Designing an antibody Fv against a Herbidospora ATPase

The target was a protein annotated as an ATPase from Herbidospora, possibly a single domain of it.

Target sequence: MAFPDRIERTVHIGRPQEQVWAAITTAEGLGTWFGEAAEGEVKVGGTVELSWQSGDTARLRVERLDPQSVFAYSWHIYGLPESDPRRTYVEFTLTPDAEGTSLTVVETGFAQLDHDEHAKAFDGNTRGWKHELDELVAYVHG

Starting heavy and light variable domains: VH: EVQLVESGGGVVQPGRSLRLSCAASGFTFEFFDMHWVRQAPGRGLEWVAVIKRVNGRIHYVDSVKGRFTISRDNSKNTLYLQMNSLRAEDTAVYFCASGSGGFDPYILYWGQGTLVTVSS VL: DIQMTQSPSSLSASVGDRVTITCRASQSISLFLNWYQQKPGKAPNLLIFAIRYLQSGVPSRFSGSGSGTEFTLTISSLQPEDFAAYYCLQDYSYPYTFGQGTRLEIK

Predicted structure:
Amino acid sequence: MAFPDRIERTVHIGRPQEQVWAAITTAEGLGTWFGEAAEGEVKVGGTVELSWQSGDTARLRVERLDPQSVFAYSWHIYGLPESDPRRTYVEFTLTPDAEGTSLTVVETGFAQLDHDEHAKAFDGNTRGWKHELDELVAYVHG
Amino acid sequence: EVQLVESGGGVVQPGRSLRLSCAASGFTFEFFDMHWVRQAPGRGLEWVAVIKRVNGRIHYVDSVKGRFTISRDNSKNTLYLQMNSLRAEDTAVYFCASGSGGFDPYILYWGQGTLVTVSS
Amino acid sequence: DIQMTQSPSSLSASVGDRVTITCRASQSISLFLNWYQQKPGKAPNLLIFAIRYLQSGVPSRFSGSGSGTEFTLTISSLQPEDFAAYYCLQDYSYPYTFGQGTRLEIK
């Protein structure tokens, strides 16, 4: 049985690409719409640390930064201990359109998990991305 | 330990106003989505409103739009529900509830509720 | 608005019985279905989130299943403390909506 490896979700934001880019590539943005606090700088090879009041934390290792086009990072897998070395890869792609910016998030790497680990991480992140992208849209629209 | 404590319920006549409060403790209040959920006597649960952590974005159930106002004061760790133009149909126990505070903010924490009775 | 239709509205059962409660959404709600238990005079408590995942402290006799528009809560062997009201909730889109509830009573 093949488990889904990939989560994909697209939202449209009625703002210029530059504003959307700033929201996803600054510690201020990431620490507002995504986490509740963020530290570090968004630079390839760098680390951004996020935290939530649930006690959840995340360390984003920045993998790709193509200005105003692609931002990607890897991070620990939801439901596993922070010390677990397995990671998924998250990629944001921005495409301008006539009325703003189309933003797609893709997260891959769930196939490396066993049955129980996969179900929890994949379903949890599927729900989480829907909610967090709604927060991003609200944040950018201000 | 997360605690949510509602207050401000009581008996009021139709057309009057009432303000509910929910005191929160055990978490950093400003980082949680906060909800009101009500339950008429002998009836089921009805979601009423949310105020989101990001930009204070607000949603209501249609039956209370224009009459109820949800708000929060993060400096006091307090959620409010201002209820104007009360009707008999608004009679219910009103629960304060919060999201999980995580990446997936499903409704997790609940207060014990405060009773609002609207009768002449 | 997404309507949640819950059945049955009430059910009488004995300790040890297997019980199922069904919730149907008026449109697909993906994984956005949670179950709550409420005892008389108390606040609701989360049992299950995202269709099938037990909240911490919830006994393993509770299980959830379903997909898309049709969802089931199962109690495999009823215990005395399980006599309560049960509600599904969709948290896919605002306004969030509960099912009408199922009162589970001792026979």

The site centred on a target helix carrying D123, R127, K130, E132 and E135. Beside it lay the aromatic F34, W75 and W129, and a polar edge formed by E36, Q53 and S54. Numbering runs sequentially along each chain, and residues not labelled heavy-chain or light-chain belong to the target.

All structures and binding outcomes here were computed, not measured. Each variant was compared with the baseline, the best design up to that point.

1. Light-chain F32I, D91F and Y92L together were predicted to be strongly unfavorable for binding. In CDR-L3, light-chain D91 had formed a salt bridge with R127, which phenylalanine could not replace. The smaller isoleucine in CDR-L1 lost contact with H131, while leucine kept the tyrosine's contacts with K130. The lost charge pair may have contributed, but the changes were not separated.

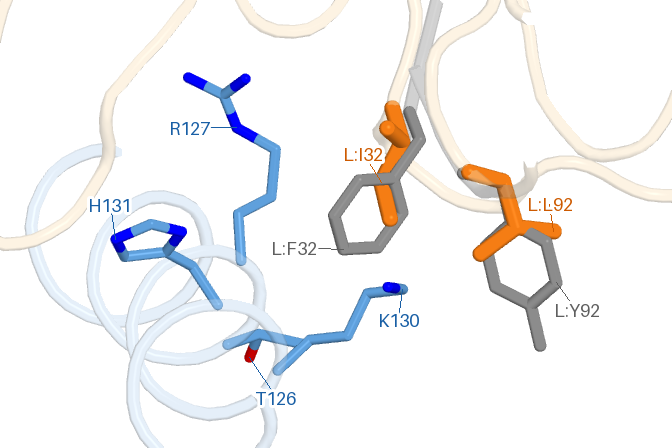
Light-chain F32I and Y92L near T126, R127, K130 and H131, with old side chains gray, new ones orange and target residues blue. The close-ups each come from a single predicted structure, whose polar contacts are dashed; the text follows the consensus of the predictions, so the two can differ.

2. Per the model, binding after light-chain A50Y moved sharply downward. This CDR-L2 alanine had only grazed R127, whereas tyrosine pressed against D123, G124 and R127. Across the interface, heavy-chain G101 lost its backbone hydrogen bond to S54. The ring may have been too bulky to let the Fv sit as before.

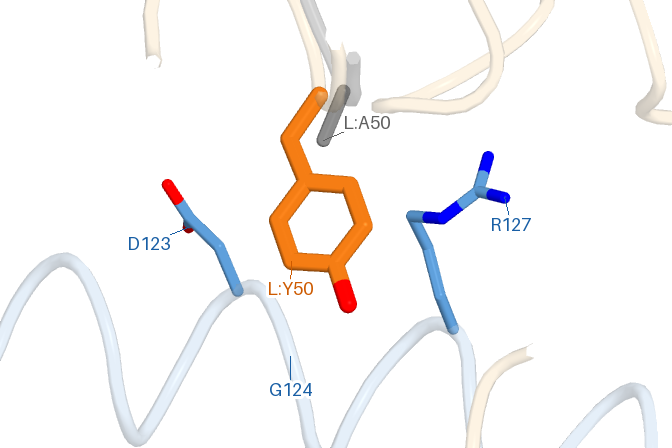
Light-chain A50Y beside D123, G124 and R127.

3. With heavy-chain T28N applied, predicted binding was about maintained. Asparagine in CDR-H1 still rested against Q53 but lacked the threonine's hydrogen bond, suggesting that this bond contributed little. The starting design remained the baseline.

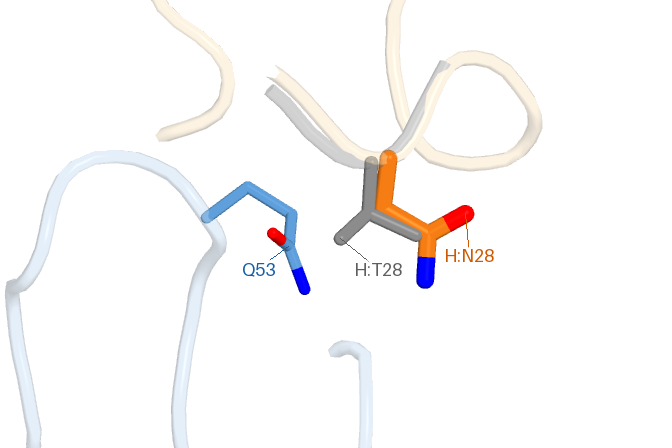
Heavy-chain T28N beside Q53.

4. Heavy-chain G101S was predicted to be favorable for binding and was carried forward. This CDR-H3 glycine had bonded to Q53 and S54 backbone to backbone. Serine instead made a hydrogen bond to E36, plausibly because a small hydroxyl suited that carboxylate. Elsewhere, heavy-chain R53 took over a salt bridge with E135 from heavy-chain R57, and heavy-chain D104 gained a hydrogen bond to H131.

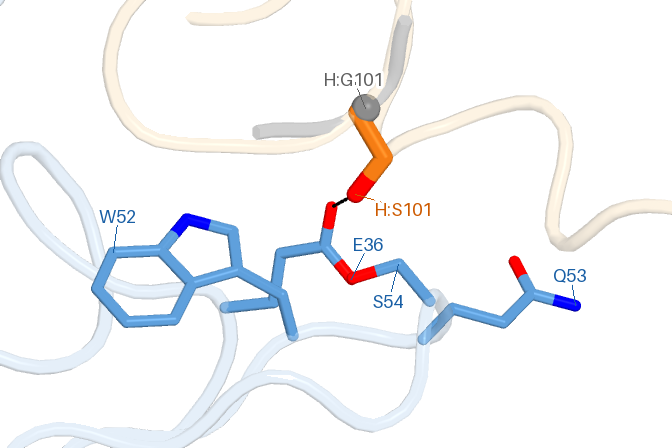
Heavy-chain G101S among E36, W52, Q53 and S54.

5. Modelled binding after heavy-chain G26P and S101A with light-chain F32N fell steeply. Alanine removed the hydroxyl that bonded to E36, and asparagine gave up the aromatic ring's packing against R127, K130 and H131. Proline made no lasting contact where glycine had made hardly any. Either of the lost interactions could have mattered.

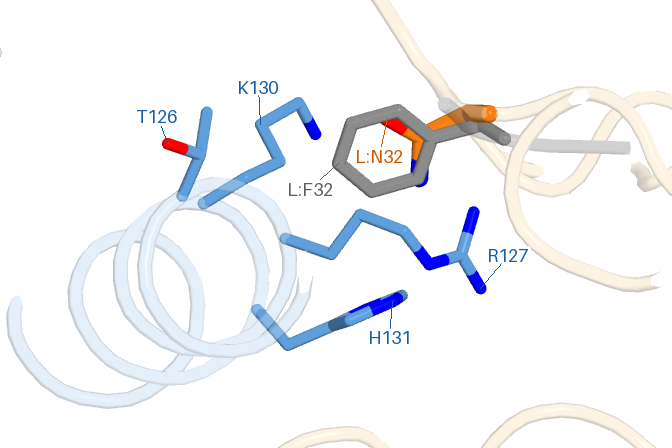
Light-chain F32N near T126, R127, K130 and H131.

6. With heavy-chain F31G and F103M and light-chain F32Y applied, binding was predicted to be reduced. Heavy-chain F103, in CDR-H3, had nestled among F34, W75, N125, G128, W129 and E132. Methionine missed F34 and N125, perhaps filling the space less well than a flat ring. Glycine traded packing on E36 for a backbone hydrogen bond, while tyrosine bonded to the T126 backbone but lost H131.

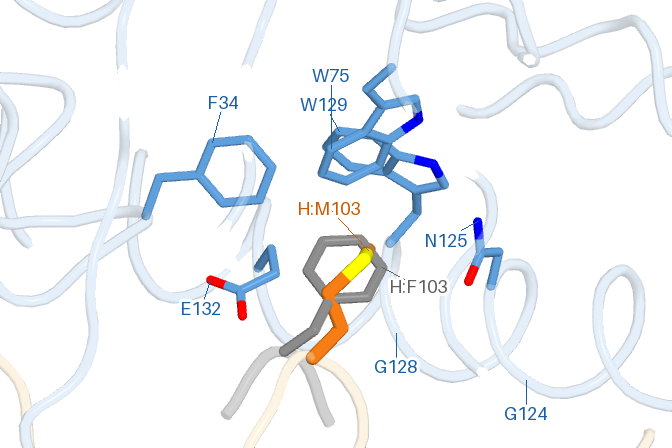
Heavy-chain F103M among F34, W75, G124, N125, G128, W129 and E132.

7. Heavy-chain V54K and G102Y with light-chain N34E were predicted to be highly unfavorable. The CDR-H2 valine had lain against E135, A138 and Y139, but lysine ended up near E36 and Q53, suggesting that the Fv had shifted. Tyrosine reached W52, D56 and Y78, far more than the glycine had, and glutamate formed a salt bridge with R127. These gains apparently did not offset the rearrangement.

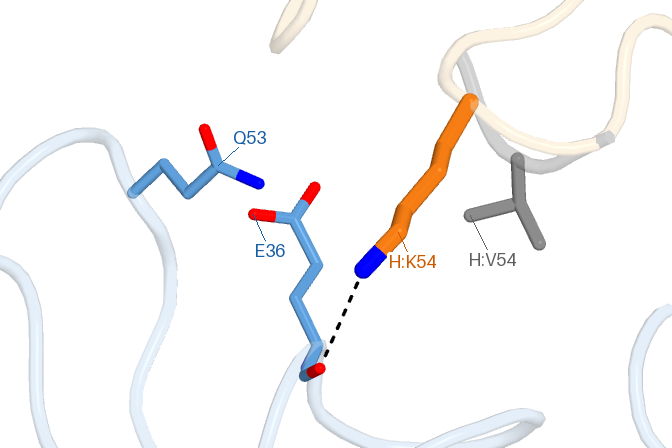
Heavy-chain V54K near E36 and Q53, with the old binder laid onto the new pose.

8. Per the model, binding after heavy-chain D33P with light-chain L31K and F32I dropped sharply. The complex could not be modelled reliably, so no new contacts could explain the result. Heavy-chain D33 had sat near the like-charged E135, while light-chain L31 and F32 had both covered R127. Lysine near that arginine risked repulsion, and proline might have distorted CDR-H1.

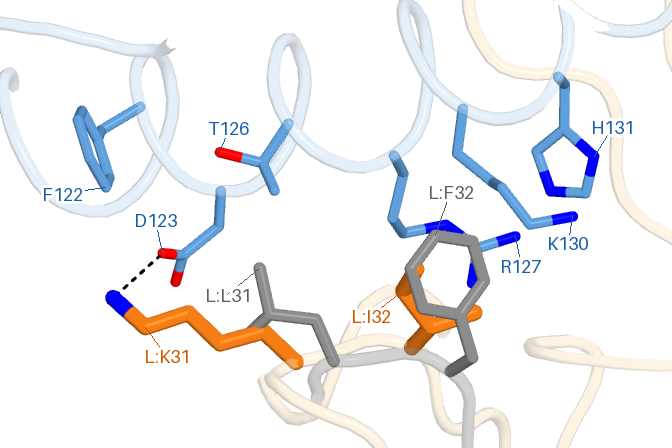
Light-chain L31K and F32I near F122, D123, T126, R127, K130 and H131.

9. With light-chain S30D and D91E applied, predicted binding was enhanced, and both changes entered the baseline. Aspartate in CDR-L1 came loosely near R9 and T126, where serine had made no lasting contact. Glutamate only brushed R127, giving up the salt bridge, while heavy-chain S101 gained a hydrogen bond to the S54 backbone. Acidic groups might suit these arginines even at a distance, but the contacts did not clearly explain the gain.

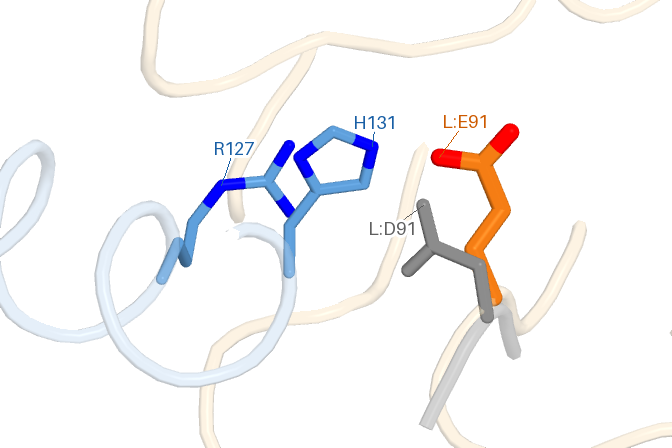
Light-chain D91E near R127 and H131.

10. Heavy-chain T28I, F31H and F32I, all in CDR-H1, were predicted to be favorable and were kept. Histidine preserved the phenylalanine's packing against E36 and added a hydrogen bond, as a polar ring can with a carboxylate. Both isoleucines lay against Q53, and heavy-chain I28 bonded to it through the backbone in place of the threonine's hydrogen bond.

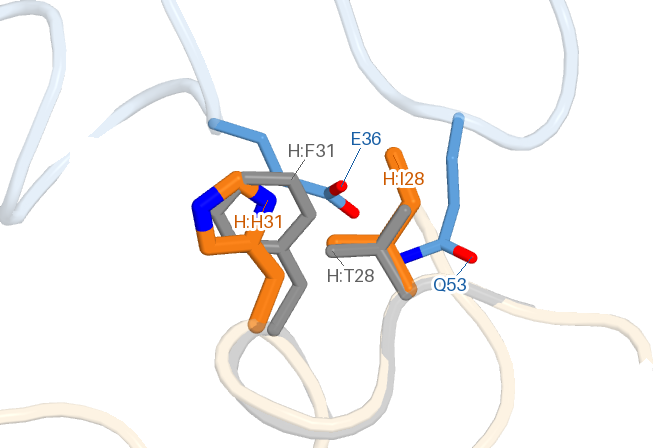
Heavy-chain F31H and T28I beside E36 and Q53.

11. Modelled binding after heavy-chain S101N moved downward. Asparagine kept hydrogen bonds to E36 and the S54 backbone, and added one to S54 along with packing on W52. However, the serine's bond to the Q53 backbone disappeared, as did the contact between heavy-chain I32 and Q53. The larger side chain may have crowded this edge.

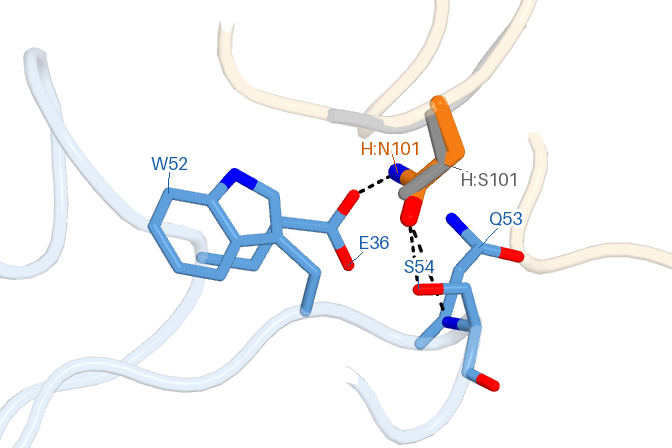
Heavy-chain S101N among E36, W52, Q53 and S54.

12. With heavy-chain I28T applied, predicted binding was essentially maintained, and the baseline kept isoleucine. Threonine lost the packing on Q53 but retained the backbone hydrogen bond. This reversal suggested that the gain in variant 10 had come mainly from heavy-chain F31H, F32I or both.

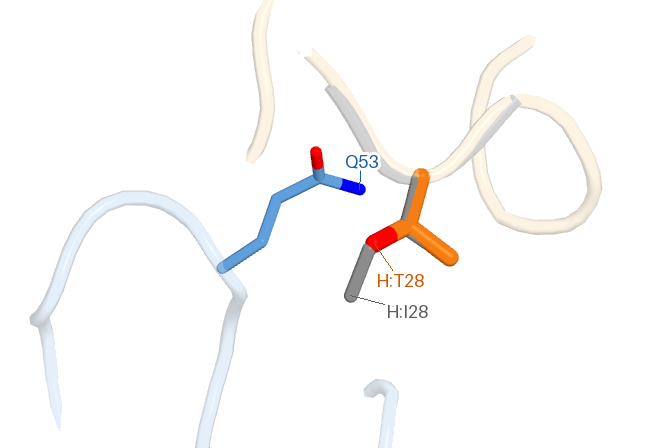
Heavy-chain I28T beside Q53.

13. Heavy-chain D104M with light-chain L31I and Y92R was predicted to be very unfavorable. Methionine in CDR-H3 lay against G124 and R127 but could not keep the aspartate's salt bridge, although light-chain E91 now paired with R127. Isoleucine lost T126. Arginine kept the backbone bond to K130 but lost the tyrosine's packing, and it added positive charge to an already basic patch.

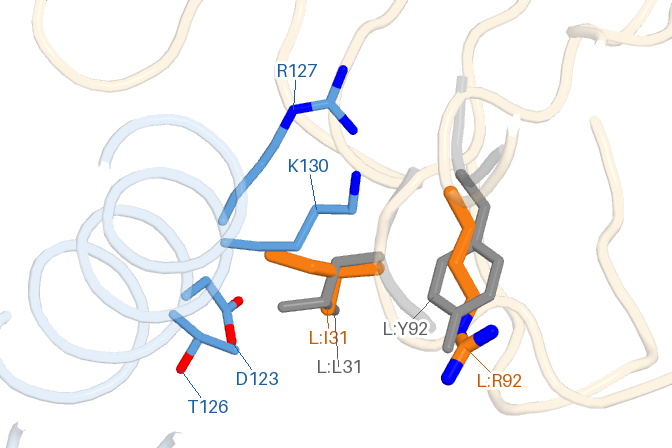
Light-chain L31I and Y92R near D123, T126, R127 and K130.

14. Per the model, binding after heavy-chain R53D and Y106A moved far downward. The CDR-H2 arginine had bonded to the backbones of T32 and W33 and formed a salt bridge with E135. Aspartate lost all of this and faced E135 with a like charge, while heavy-chain H31 lost its bond to E36. The charge reversal was the likelier cause, since the tyrosine had scarcely reached R127, though it might have supported CDR-H3.

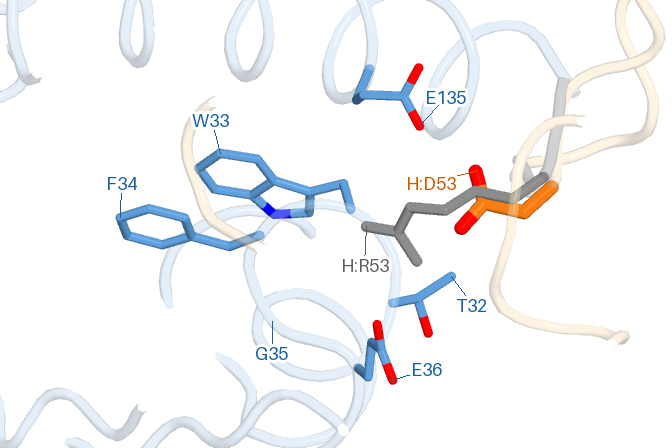
Heavy-chain R53D near T32, W33, F34, G35, E36 and E135.

15. With light-chain L31V and F32K applied, predicted binding was greatly reduced. The shorter valine lost T126 and the backbone hydrogen bond to R127. Lysine bonded to the R127 backbone, but it lost the ring's packing on K130 and brought a positive charge close to the arginine. Light-chain Y53 also let go of A119 and D123, suggesting a wider loosening along the helix.

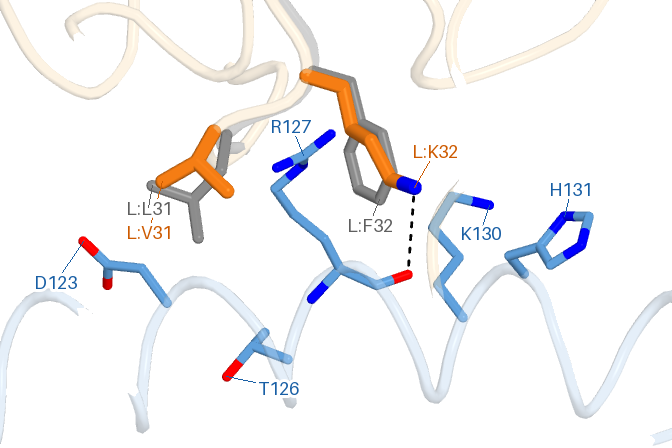
Light-chain L31V and F32K near D123, T126, R127, K130 and H131.

The best design overall was variant 10, which carried heavy-chain T28I, F31H, F32I and G101S with light-chain S30D and D91E. Its interface was modelled with confidence, and it was predicted to bind far better than the start.

Final sequences: VH: EVQLVESGGGVVQPGRSLRLSCAASGFIFEHIDMHWVRQAPGRGLEWVAVIKRVNGRIHYVDSVKGRFTISRDNSKNTLYLQMNSLRAEDTAVYFCASGSSGFDPYILYWGQGTLVTVSS VL: DIQMTQSPSSLSASVGDRVTITCRASQSIDLFLNWYQQKPGKAPNLLIFAIRYLQSGVPSRFSGSGSGTEFTLTISSLQPEDFAAYYCLQEYSYPYTFGQGTRLEIK

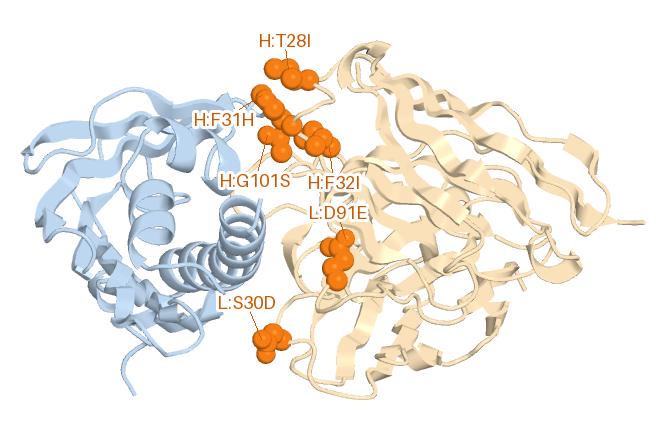
The final complex, with the target pale blue, the binder pale orange and side chains that differ from the start as orange spheres.

At the target's polar edge, the predictions favored a small hydroxyl at heavy-chain 101, where serine outperformed both glycine and asparagine. They also favored heavy-chain H31 and I32 as a pair against E36 and Q53, while heavy-chain 28 tolerated varied side chains.

Elsewhere, the evidence came mostly from combined changes and was less certain. The favored designs kept aromatic heavy-chain F103 beside F34, W75 and W129, basic heavy-chain K52 and R53 facing E135, and hydrophobic heavy-chain V54 against A138 and Y139. Around R127 and K130, they combined acidic heavy-chain D104 and light-chain D30 and E91 with packing from light-chain L31, F32 and Y92. Light-chain R52 and Y53 held D123.

The predictions argued against bulk at light-chain 50 and, more tentatively, against positive charge near R127 and K130 or further negative charge near E135. Added contacts alone did not ensure better predicted binding, particularly when they came at the cost of existing ones.